# Study guide: a nanobody against an aspartyl protease family protein

The target is an aspartyl protease family protein from Halobacteria, possibly one domain of a longer chain. The binder is a nanobody, a single antibody domain that reaches its target mainly through three variable loops, CDR1, CDR2 and CDR3. Residue numbers simply count along each chain as shown.

Target sequence: MTGSPIVGLVEEVIVGGERATATVLAKCDTGAKRTSIDAALADDLGLGEGADEVRVRSSNGVEERSVYPFDVELRGRTHAVEASVTDRSAMRYDVILGRDVLRSYLVDSSLERAT

Starting design: QVQLVESGGGLVQAGGSLRLSCAASGSIFRLDPMGWYRQAPGKERELVAAISGFGRTNYADSVKGRFTISRDNAKNTVYLQMNSLKPEDTAVYYCNFREITIRPGGVTEGDYWGKGTPVTVSS

Co-folded model of the target and the binder:
Amino acid sequence: MTGSPIVGLVEEVIVGGERATATVLAKCDTGAKRTSIDAALADDLGLGEGADEVRVRSSNGVEERSVYPFDVELRGRTHAVEASVTDRSAMRYDVILGRDVLRSYLVDSSLERAT
Amino acid sequence: QVQLVESGGGLVQAGGSLRLSCAASGSIFRLDPMGWYRQAPGKERELVAAISGFGRTNYADSVKGRFTISRDNAKNTVYLQMNSLKPEDTAVYYCNFREITIRPGGVTEGDYWGKGTPVTVSS
Repeated sequence: MTGSPIVGLVEEVIVGGERATATVLAKCDTGAKRTSIDAALADDLGLGEGADEVRVRSSNGVEERSVYPFDVELRGRTHAVEASVTDRSAMRYDVILGRDVLRSYLVDSSLERAT
Repeated sequence: QVQLVESGGGLVQAGGSLRLSCAASGSIFRLDPMGWYRQAPGKERELVAAISGFGRTNYADSVKGRFTISRDNAKNTVYLQMNSLKPEDTAVYYCNFREITIRPGGVTEGDYWGKGTPVTVSS
């Protein structure tokens, strides 16, 4: 294998939680450290169900945020990440992929959706 | 589209074991979760165990350490191994398969249930 797979600014992903799996469009955001997901989608997937406690992580060493186990398949590769949950009901994309996923890829900003 | 057929239920003494199977026909996406629910007479249906295609499992507190869910994707079958059975485990056990597809313009959902397999645990 020579080199990382190329992805564009928007990619189709398969995402999963404790209860369900969904196919969605996700924004690839190299400016984000951590992957985030819309609250309504997180509920549909059952993120955090069955967990004894909510995990907390520091964001940029300044602010602590609750994170939840979240599974992503992008370009046939699976990633288990700790995603933050935000209200994205007014936003175009329910899932934002951060560097926790994107570090394994080459992001080509000239591509809106890579094939 | 997707049909789910449960088997393996029956009458068993307390402390005994049963293995439930749920065979799916039709298209099952390899990453979609499958699970087991149960409903005792006069009670609401409750989650027993779920397993995703990513390998993530989830168990009700009442069955942790006694029940084990597994799947065989080659056979499109999910299993529930039930050990150390108690009279309060008596219920009809249902297999469930759920999928959600979210795309611009709408959400498509599939929520499929088997007809159930009765389990009776006598003391």

Structures and outcomes alike are computed here, whether they show a gain, a loss or no change; nothing has been measured.

In the starting design, all three loops touch the target. In CDR1, Arg30 forms a salt bridge with target Glu73, Leu31 lies against target Ile14 and Glu73, and Pro33 rests on target Arg19 and Ala20. In CDR2, Phe54 covers a patch running from target Gly16 to Thr78, while Arg56 forms salt bridges with target Glu18 and Asp71. In CDR3, Ile100 shares a backbone hydrogen bond with target Thr21, Ile102 nestles among target Ala22, Val24 and Leu41, and Arg103 pairs with target Glu12. Arg98 lies near target Arg19, which carries the same charge.

Each variant below changes the reference, meaning the best design so far. Try to guess each answer before reading on.

1. If we make the edits Phe54 to Leu in CDR2 and Ile100 to Leu in CDR3, do we lose affinity? No, predicted affinity rises, and this variant becomes the reference. Phe54 touches target Gly16, Asp71, Val72, Glu73 and Thr78; Leu54 touches only Asp71 and Ala80. Leu100 keeps the backbone bond to target Thr21, adds one to Thr23, and trades Ala20 for Ala22 while staying against Asp44. Nearby, Arg30 gains a hydrogen bond to the backbone of target Gly76. The extra hydrogen bonds may outweigh the lost aromatic contact, but the two edits share the credit.

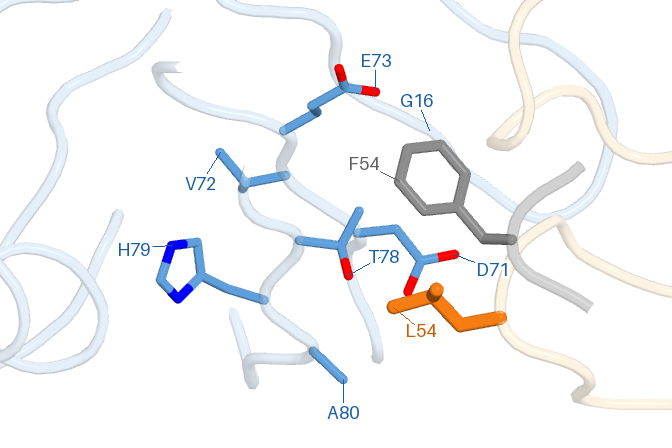
Phe54 to Leu, with the old side chain in gray, the new one in orange and target residues, including Asp71, Glu73 and Ala80, in blue. Dashes in these pictures mark polar contacts in a single prediction; the text follows the consensus of the predictions, so the two can differ.

2. With respect to the target, would you kindly say whether the Arg30 to Leu variant, in CDR1, is predicted to improve on the reference? No, it is predicted to be a step backward, so the reference stays. Arg30 forms a salt bridge with target Glu73 and a hydrogen bond to the backbone of Gly76. Leu30 cannot be placed with confidence, so its own contacts are unknown. The likely reason is charge: leucine has none to offer the acidic Glu73.

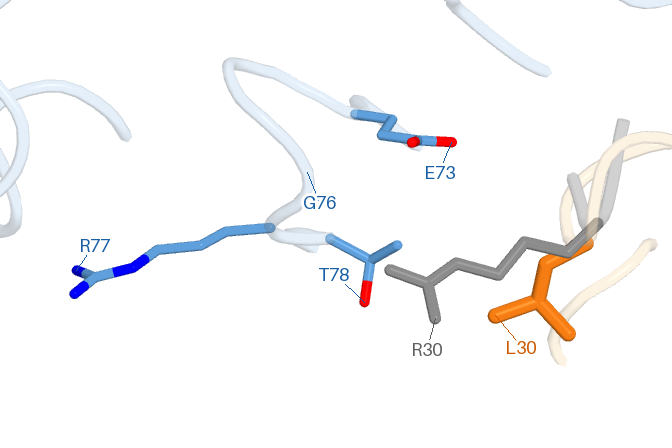
Arg30 to Leu, shown near target Glu73, Gly76, Arg77 and Thr78.

3. Is the edit Arg98 to Phe, in CDR3, likely to make the binder stickier toward the target? No, it is predicted to be less sticky, and the reference is unchanged. Arg98 lies near the like-charged target Arg19, rests on Ala20 and shares a backbone hydrogen bond with Thr21. Phe98 keeps the last two contacts and removes the clash of charges. On contacts alone it should do no harm, so they do not explain the loss.

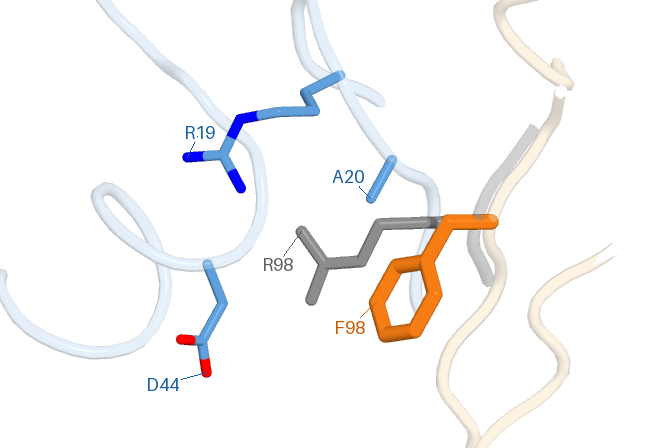
Arg98 to Phe, shown near target Arg19, Ala20 and Asp44.

4. If we make the edit Ser52 to Asn, in CDR2, do we lose affinity? Yes, predicted affinity falls by a large margin, and the reference holds. Ser52 makes only light contact with target Gly17, Glu18 and Asp71. Asn52 has no reliable predicted position, so no replacement contacts can be read. Asparagine is larger than serine, and a lack of spare room is a reasonable inference.

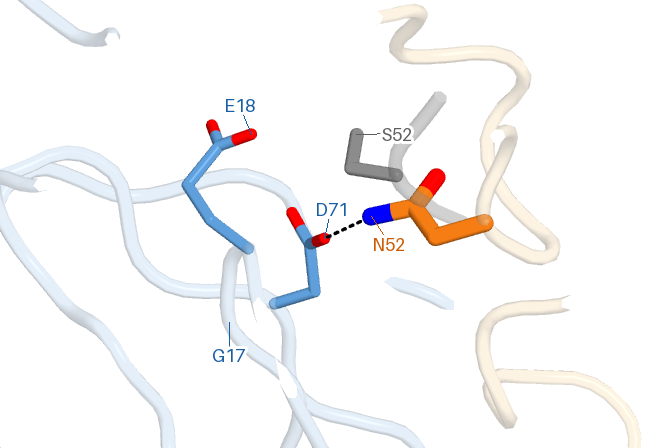
Ser52 to Asn, shown near target Gly17, Glu18 and Asp71.

5. Would the variant pairing Pro33 to Arg in CDR1 with Arg56 to Pro in CDR2 be a predicted improvement on the reference? No, it is predicted to be far worse, and it is set aside. Pro33 rests on target Glu18, Arg19 and Ala20. Arg56 forms salt bridges with Glu18 and Asp71 and lies along Pro69. Neither new residue is placed with confidence. Proline cannot supply the positive charge that meets those two acids, which probably matters, though the blame cannot be divided between the edits.

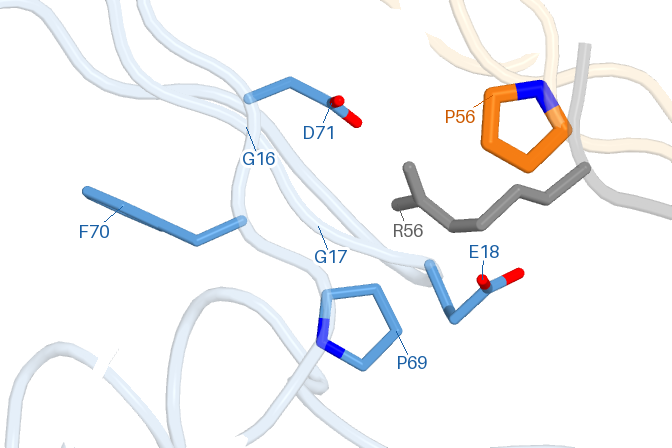
Arg56 to Pro, shown near target Glu18, Pro69 and Asp71, among others.

6. Are the edits Arg98 to Lys and Leu100 to Ile, both in CDR3, likely to make the binder stickier? Yes, it is predicted to be stickier, and this variant becomes the new reference. Lys98 keeps its contact with target Ala20 and its backbone bond to Thr21, and the close approach to Arg19 is no longer seen. Ile100 keeps its backbone bonds to Thr21 and Thr23 and its contact with Ala22, but leaves Asp44. Pro104 now touches target Leu25. Easing the like charges may help, yet Phe98 did that too and fared worse, so it cannot be the whole story. The edits share the credit.

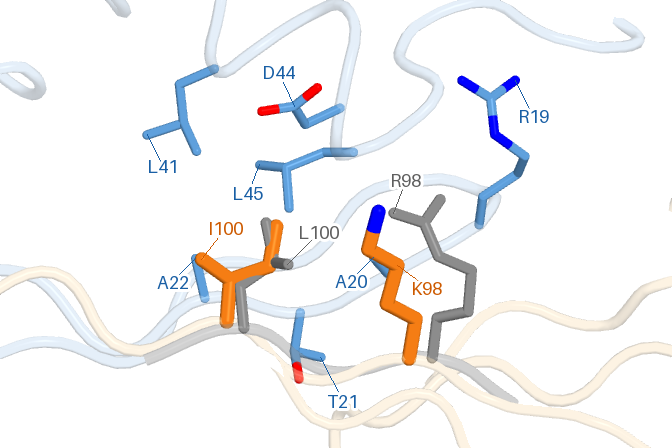
Leu100 to Ile and Arg98 to Lys, shown near target residues including Arg19, Ala20, Thr21 and Ala22.

7. If we make the edits Ser52 to Phe in CDR2 and Lys98 to Asn in CDR3, do we lose affinity? Yes, predicted affinity drops sharply, and the reference stands. Ser52 only grazes target Gly17, Glu18 and Asp71, while Lys98 lies on Ala20 and shares a backbone bond with Thr21. Neither replacement has a trustworthy position. Phenylalanine is much bulkier than serine, so crowding is again a fair inference, but the pair does not show which edit costs more.

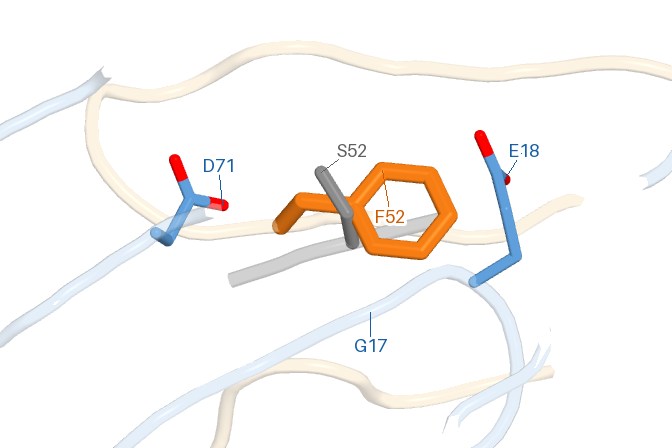
Ser52 to Phe, shown near target Gly17, Glu18 and Asp71.

8. Is the variant with Thr101 to Leu and Ile102 to Val, both in CDR3, predicted to improve on the reference? No, it is predicted to be a long step backward, and it is not kept. Leu101 settles against target Thr23, which Thr101 only brushes. Val102 keeps its backbone bond to Thr23 and its contact with Val24 but loses Leu41. Elsewhere, Pro104 leaves target Leu25, and binder Glu109 comes near the like-charged target Asp44. Valine is smaller than isoleucine, which may explain the lost Leu41 contact; the size of the fall remains shared between the edits.

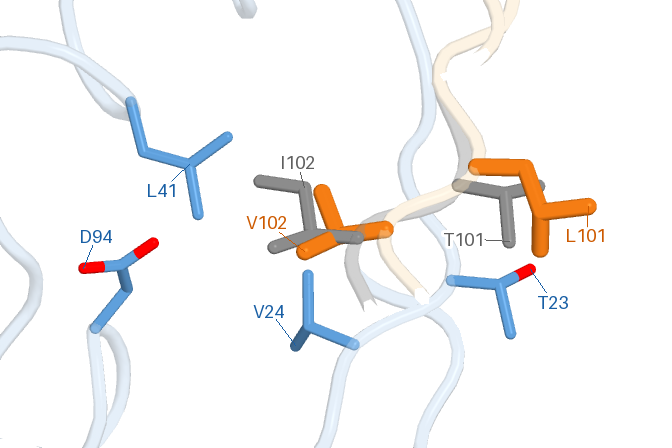
Ile102 to Val and Thr101 to Leu, shown near target Thr23, Val24, Leu41 and Asp94.

9. Are the edits Gly53 to Leu in CDR2 and Ile102 to Arg in CDR3 likely to make the binder stickier? No, it is predicted to be less sticky, and the reference is unchanged. This is surprising, because Leu53 gains a backbone hydrogen bond to target Asp71, and Arg102 keeps the contacts of Ile102 while adding salt bridges to Asp44 and Asp94. In CDR1, however, Leu31 loses target Ile14, Asp71 and Val72. Those losses may outweigh the gains, though the contacts do not settle it.

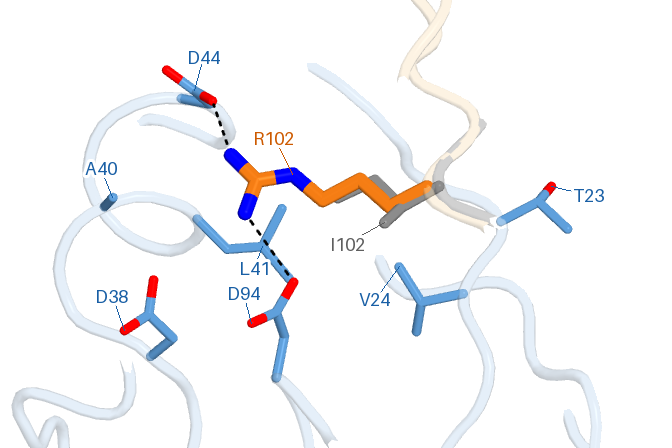
Ile102 to Arg, shown near target residues including Leu41, Asp44 and Asp94.

10. If we make the edits Pro33 to Leu in CDR1 and Ile102 to Val in CDR3, do we lose affinity? Yes, a large loss is predicted, and the reference remains. Pro33 rests on target Glu18, Arg19 and Ala20; Ile102 touches Val24 and Leu41 and shares a backbone bond with Thr23. Neither new side chain is placed reliably, so the contacts cannot explain the fall or assign it to one edit.

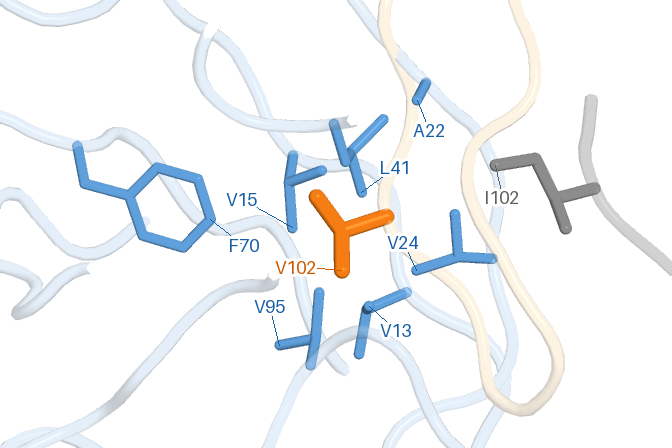
Ile102 to Val, with the variant laid onto the earlier design's pose, near target residues including Val24 and Leu41.

11. Would you kindly say whether the Asp32 to Tyr variant, in CDR1, is predicted to be an improvement on the reference? Yes, an improvement is predicted, and it becomes the new reference. Asp32 touches target Thr21 and hydrogen-bonds to it, whereas Tyr32 merely skims the same residue. The contacts therefore do not account for the gain. One possible inference is that losing a negative charge suits a site rich in target acids.

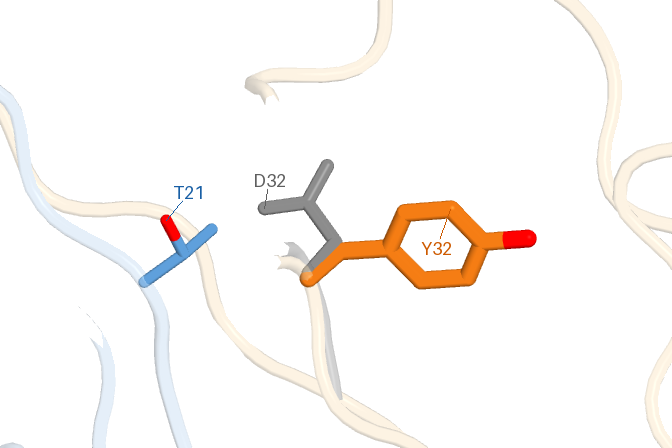
Asp32 to Tyr, shown near target Thr21.

12. Are the edits Arg30 to Ser in CDR1 and Arg56 to Lys in CDR2 likely to make the binder stickier? No, it is predicted to be much less sticky, and the reference holds. Arg30 lies against target Ile14 and Glu73, forms a salt bridge with Glu73, and makes a backbone hydrogen bond to Thr21. Ser30 keeps no lasting contact. Lys56 retains the salt bridge to Glu18 and the contact with Pro69 but loses Asp71. Serine's lack of charge probably contributes, in line with the loss predicted for Leu30, but the share due to Lys56 is unknown.

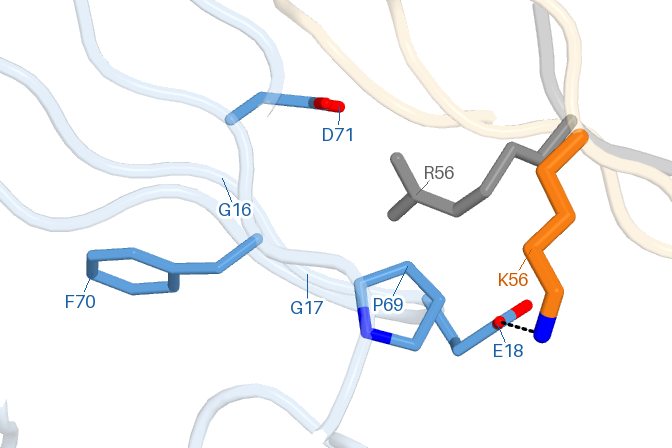
Arg56 to Lys, shown near target Glu18, Pro69 and Asp71, among others.

13. If we make the edits Phe29 to Ser and Leu31 to Val, both in CDR1, do we lose affinity? No, predicted affinity improves, and this variant becomes the reference. Phe29 touches target Thr21; Ser29 touches Ile14 instead. Val31 keeps Leu31's contacts with Ile14, Asp71 and Glu73, exchanging Val72 for Thr78. Around them, Arg30 gains a backbone hydrogen bond to Glu73 and a contact with Gly76, and Leu54 reaches His79. The smaller side chains may let these neighbors settle closer, but the credit is shared.

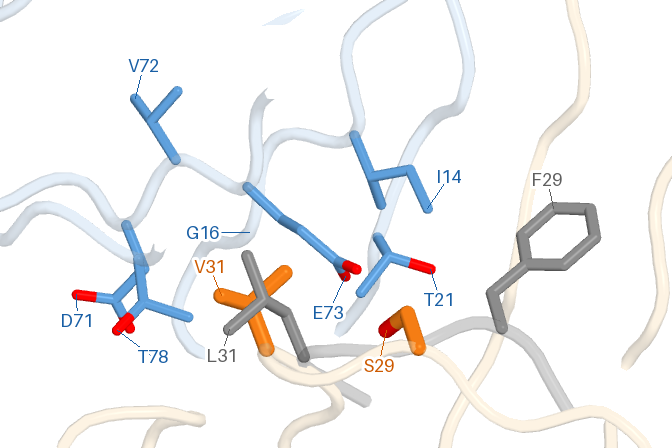
Leu31 to Val and Phe29 to Ser, shown near target residues including Ile14, Thr21, Asp71 and Thr78.

14. Is the variant with Ser29 to Lys in CDR1 and Lys98 to Phe in CDR3 predicted to improve on the reference? No, it is predicted to be far worse, and it is dropped. Ser29 touches target Ile14; Lys98 lies on Ala20 and shares backbone bonds with Arg19 and Thr21. Neither replacement holds a lasting contact, and the whole binder shifts on the target. Arg30 also loses its hold on Gly76. The shift probably accounts for much of the loss, but not for which edit causes it.

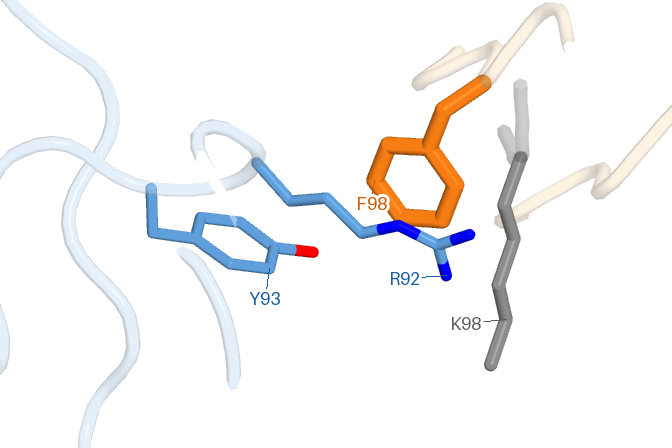
Lys98 to Phe, with the old binder laid onto the new pose, near target Arg92 and Tyr93.

15. Are the edits Ser52 to Gly in CDR2 and Phe97 to Tyr in CDR3 likely to make the binder stickier? No, it is predicted to be far less sticky, and the reference stays. Ser52 now hydrogen-bonds to target Asp71, while Gly52 only grazes Gly17 and Glu18. Tyr97 gains a hydrogen bond to Thr21, where Phe97 lightly touches Arg19. Meanwhile Gly53 loses its backbone bond to Asp71, Arg30 loses Gly76, and Leu54 loses Thr78. Glycine has no side chain to replace serine's polar group, a likely part of the cost.

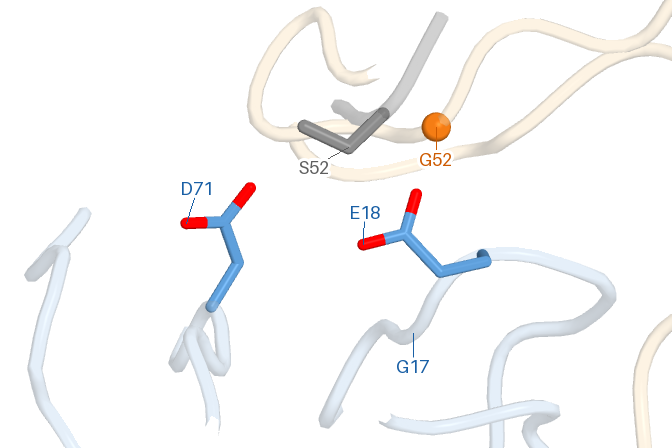
Ser52 to Gly, shown near target Gly17, Glu18 and Asp71.

16. If we make the edit Ala50 to Leu, in CDR2, do we lose affinity? No, predicted affinity is about the same, so the reference is not replaced. Ala50 lightly touches target Glu18, and Leu50 lightly touches Glu18, Arg19 and Glu49. A larger greasy side chain probably gains little beside such charged neighbors.

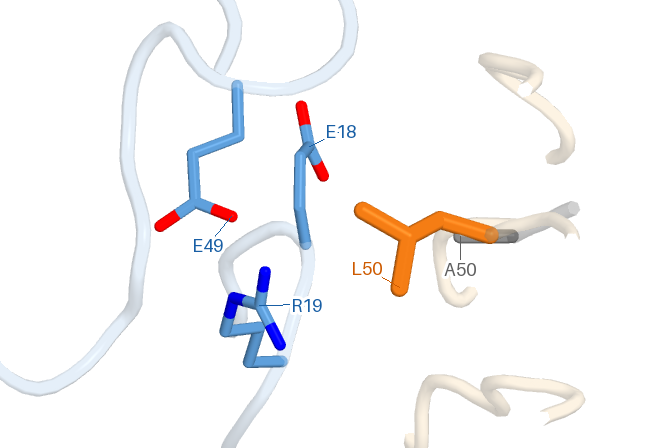
Ala50 to Leu, shown near target Glu18, Arg19 and Glu49.

17. Would the Glu109 to Val variant, in CDR3, be a predicted improvement on the reference? No, the two are predicted to be roughly equal, and the reference stays. Neither Glu109 nor Val109 holds a lasting contact with the target, which fits the small effect. Pro104 does lose target Leu25, apparently at little cost.

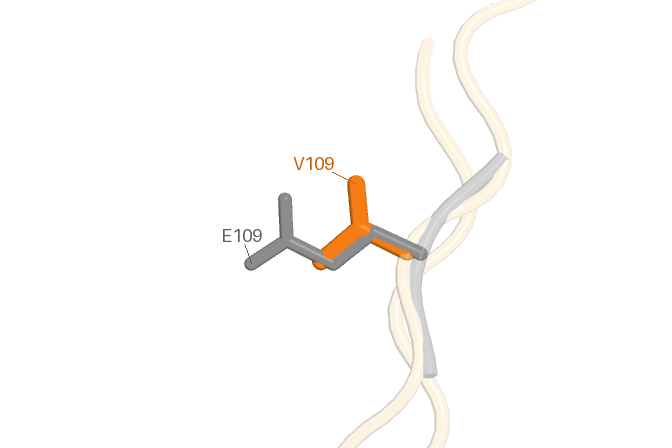
Glu109 to Val, with no target residue close enough to be drawn.

The best design overall is therefore the variant with Ser29 and Val31, which also carries Tyr32, Leu54 and Lys98 from earlier edits. Position 100 is back to its original isoleucine. This design is predicted to be far better than the starting one.

Final design: QVQLVESGGGLVQAGGSLRLSCAASGSISRVYPMGWYRQAPGKERELVAAISGLGRTNYADSVKGRFTISRDNAKNTVYLQMNSLKPEDTAVYYCNFKEITIRPGGVTEGDYWGKGTPVTVSS

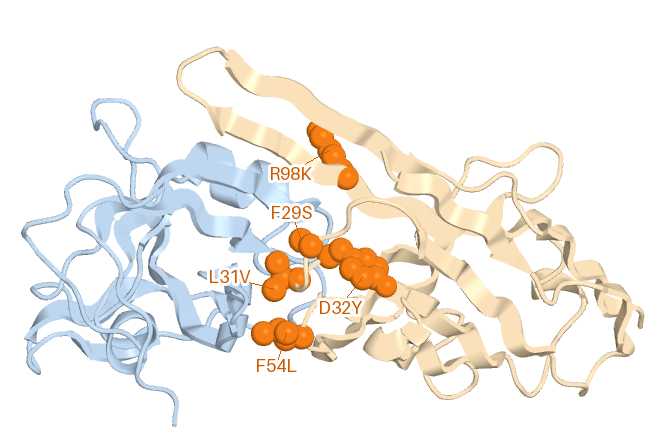
The whole final complex, with the target in pale blue, the binder in pale orange and the side chains that differ from the start as orange spheres.

What does this target want from a binder? The predictions favor positive charge opposite its acids. Arg30 answers target Glu73, and replacing it with leucine alone is predicted to hurt. Arg56 spans Glu18 and Asp71; its replacements fare badly too, but only alongside other edits. Arg103 pairs with Glu12 and is never tested.

Position 52 favors a small polar residue. Asparagine alone is predicted to be far worse, and phenylalanine and glycine also do badly in pairs, so both added bulk and a missing side chain look risky. Next to it, Leu54 serves well against Asp71, Thr78, His79 and Ala80, though its arrival shares credit with another edit.

In CDR3, the predictions favor keeping the backbone bonds to target Thr21 and Thr23. Both leucine and isoleucine at position 100 allow them. Isoleucine is the safer choice at 102, where valine and arginine appear only in losing pairs. Lysine suits position 98, while phenylalanine there is predicted to hurt even on its own.

In CDR1, tyrosine at 32 is a predicted gain by itself, for reasons the contacts leave open. Serine at 29 and valine at 31 help as a pair. Proline at 33 is best left alone, since both replacements sit in failed pairs. Positions 50 and 109 tolerate change but offer little. Above all, avoid giving up a charge that meets a target acid, and do not count on new contacts alone: some variants gain them and are still predicted to bind less well.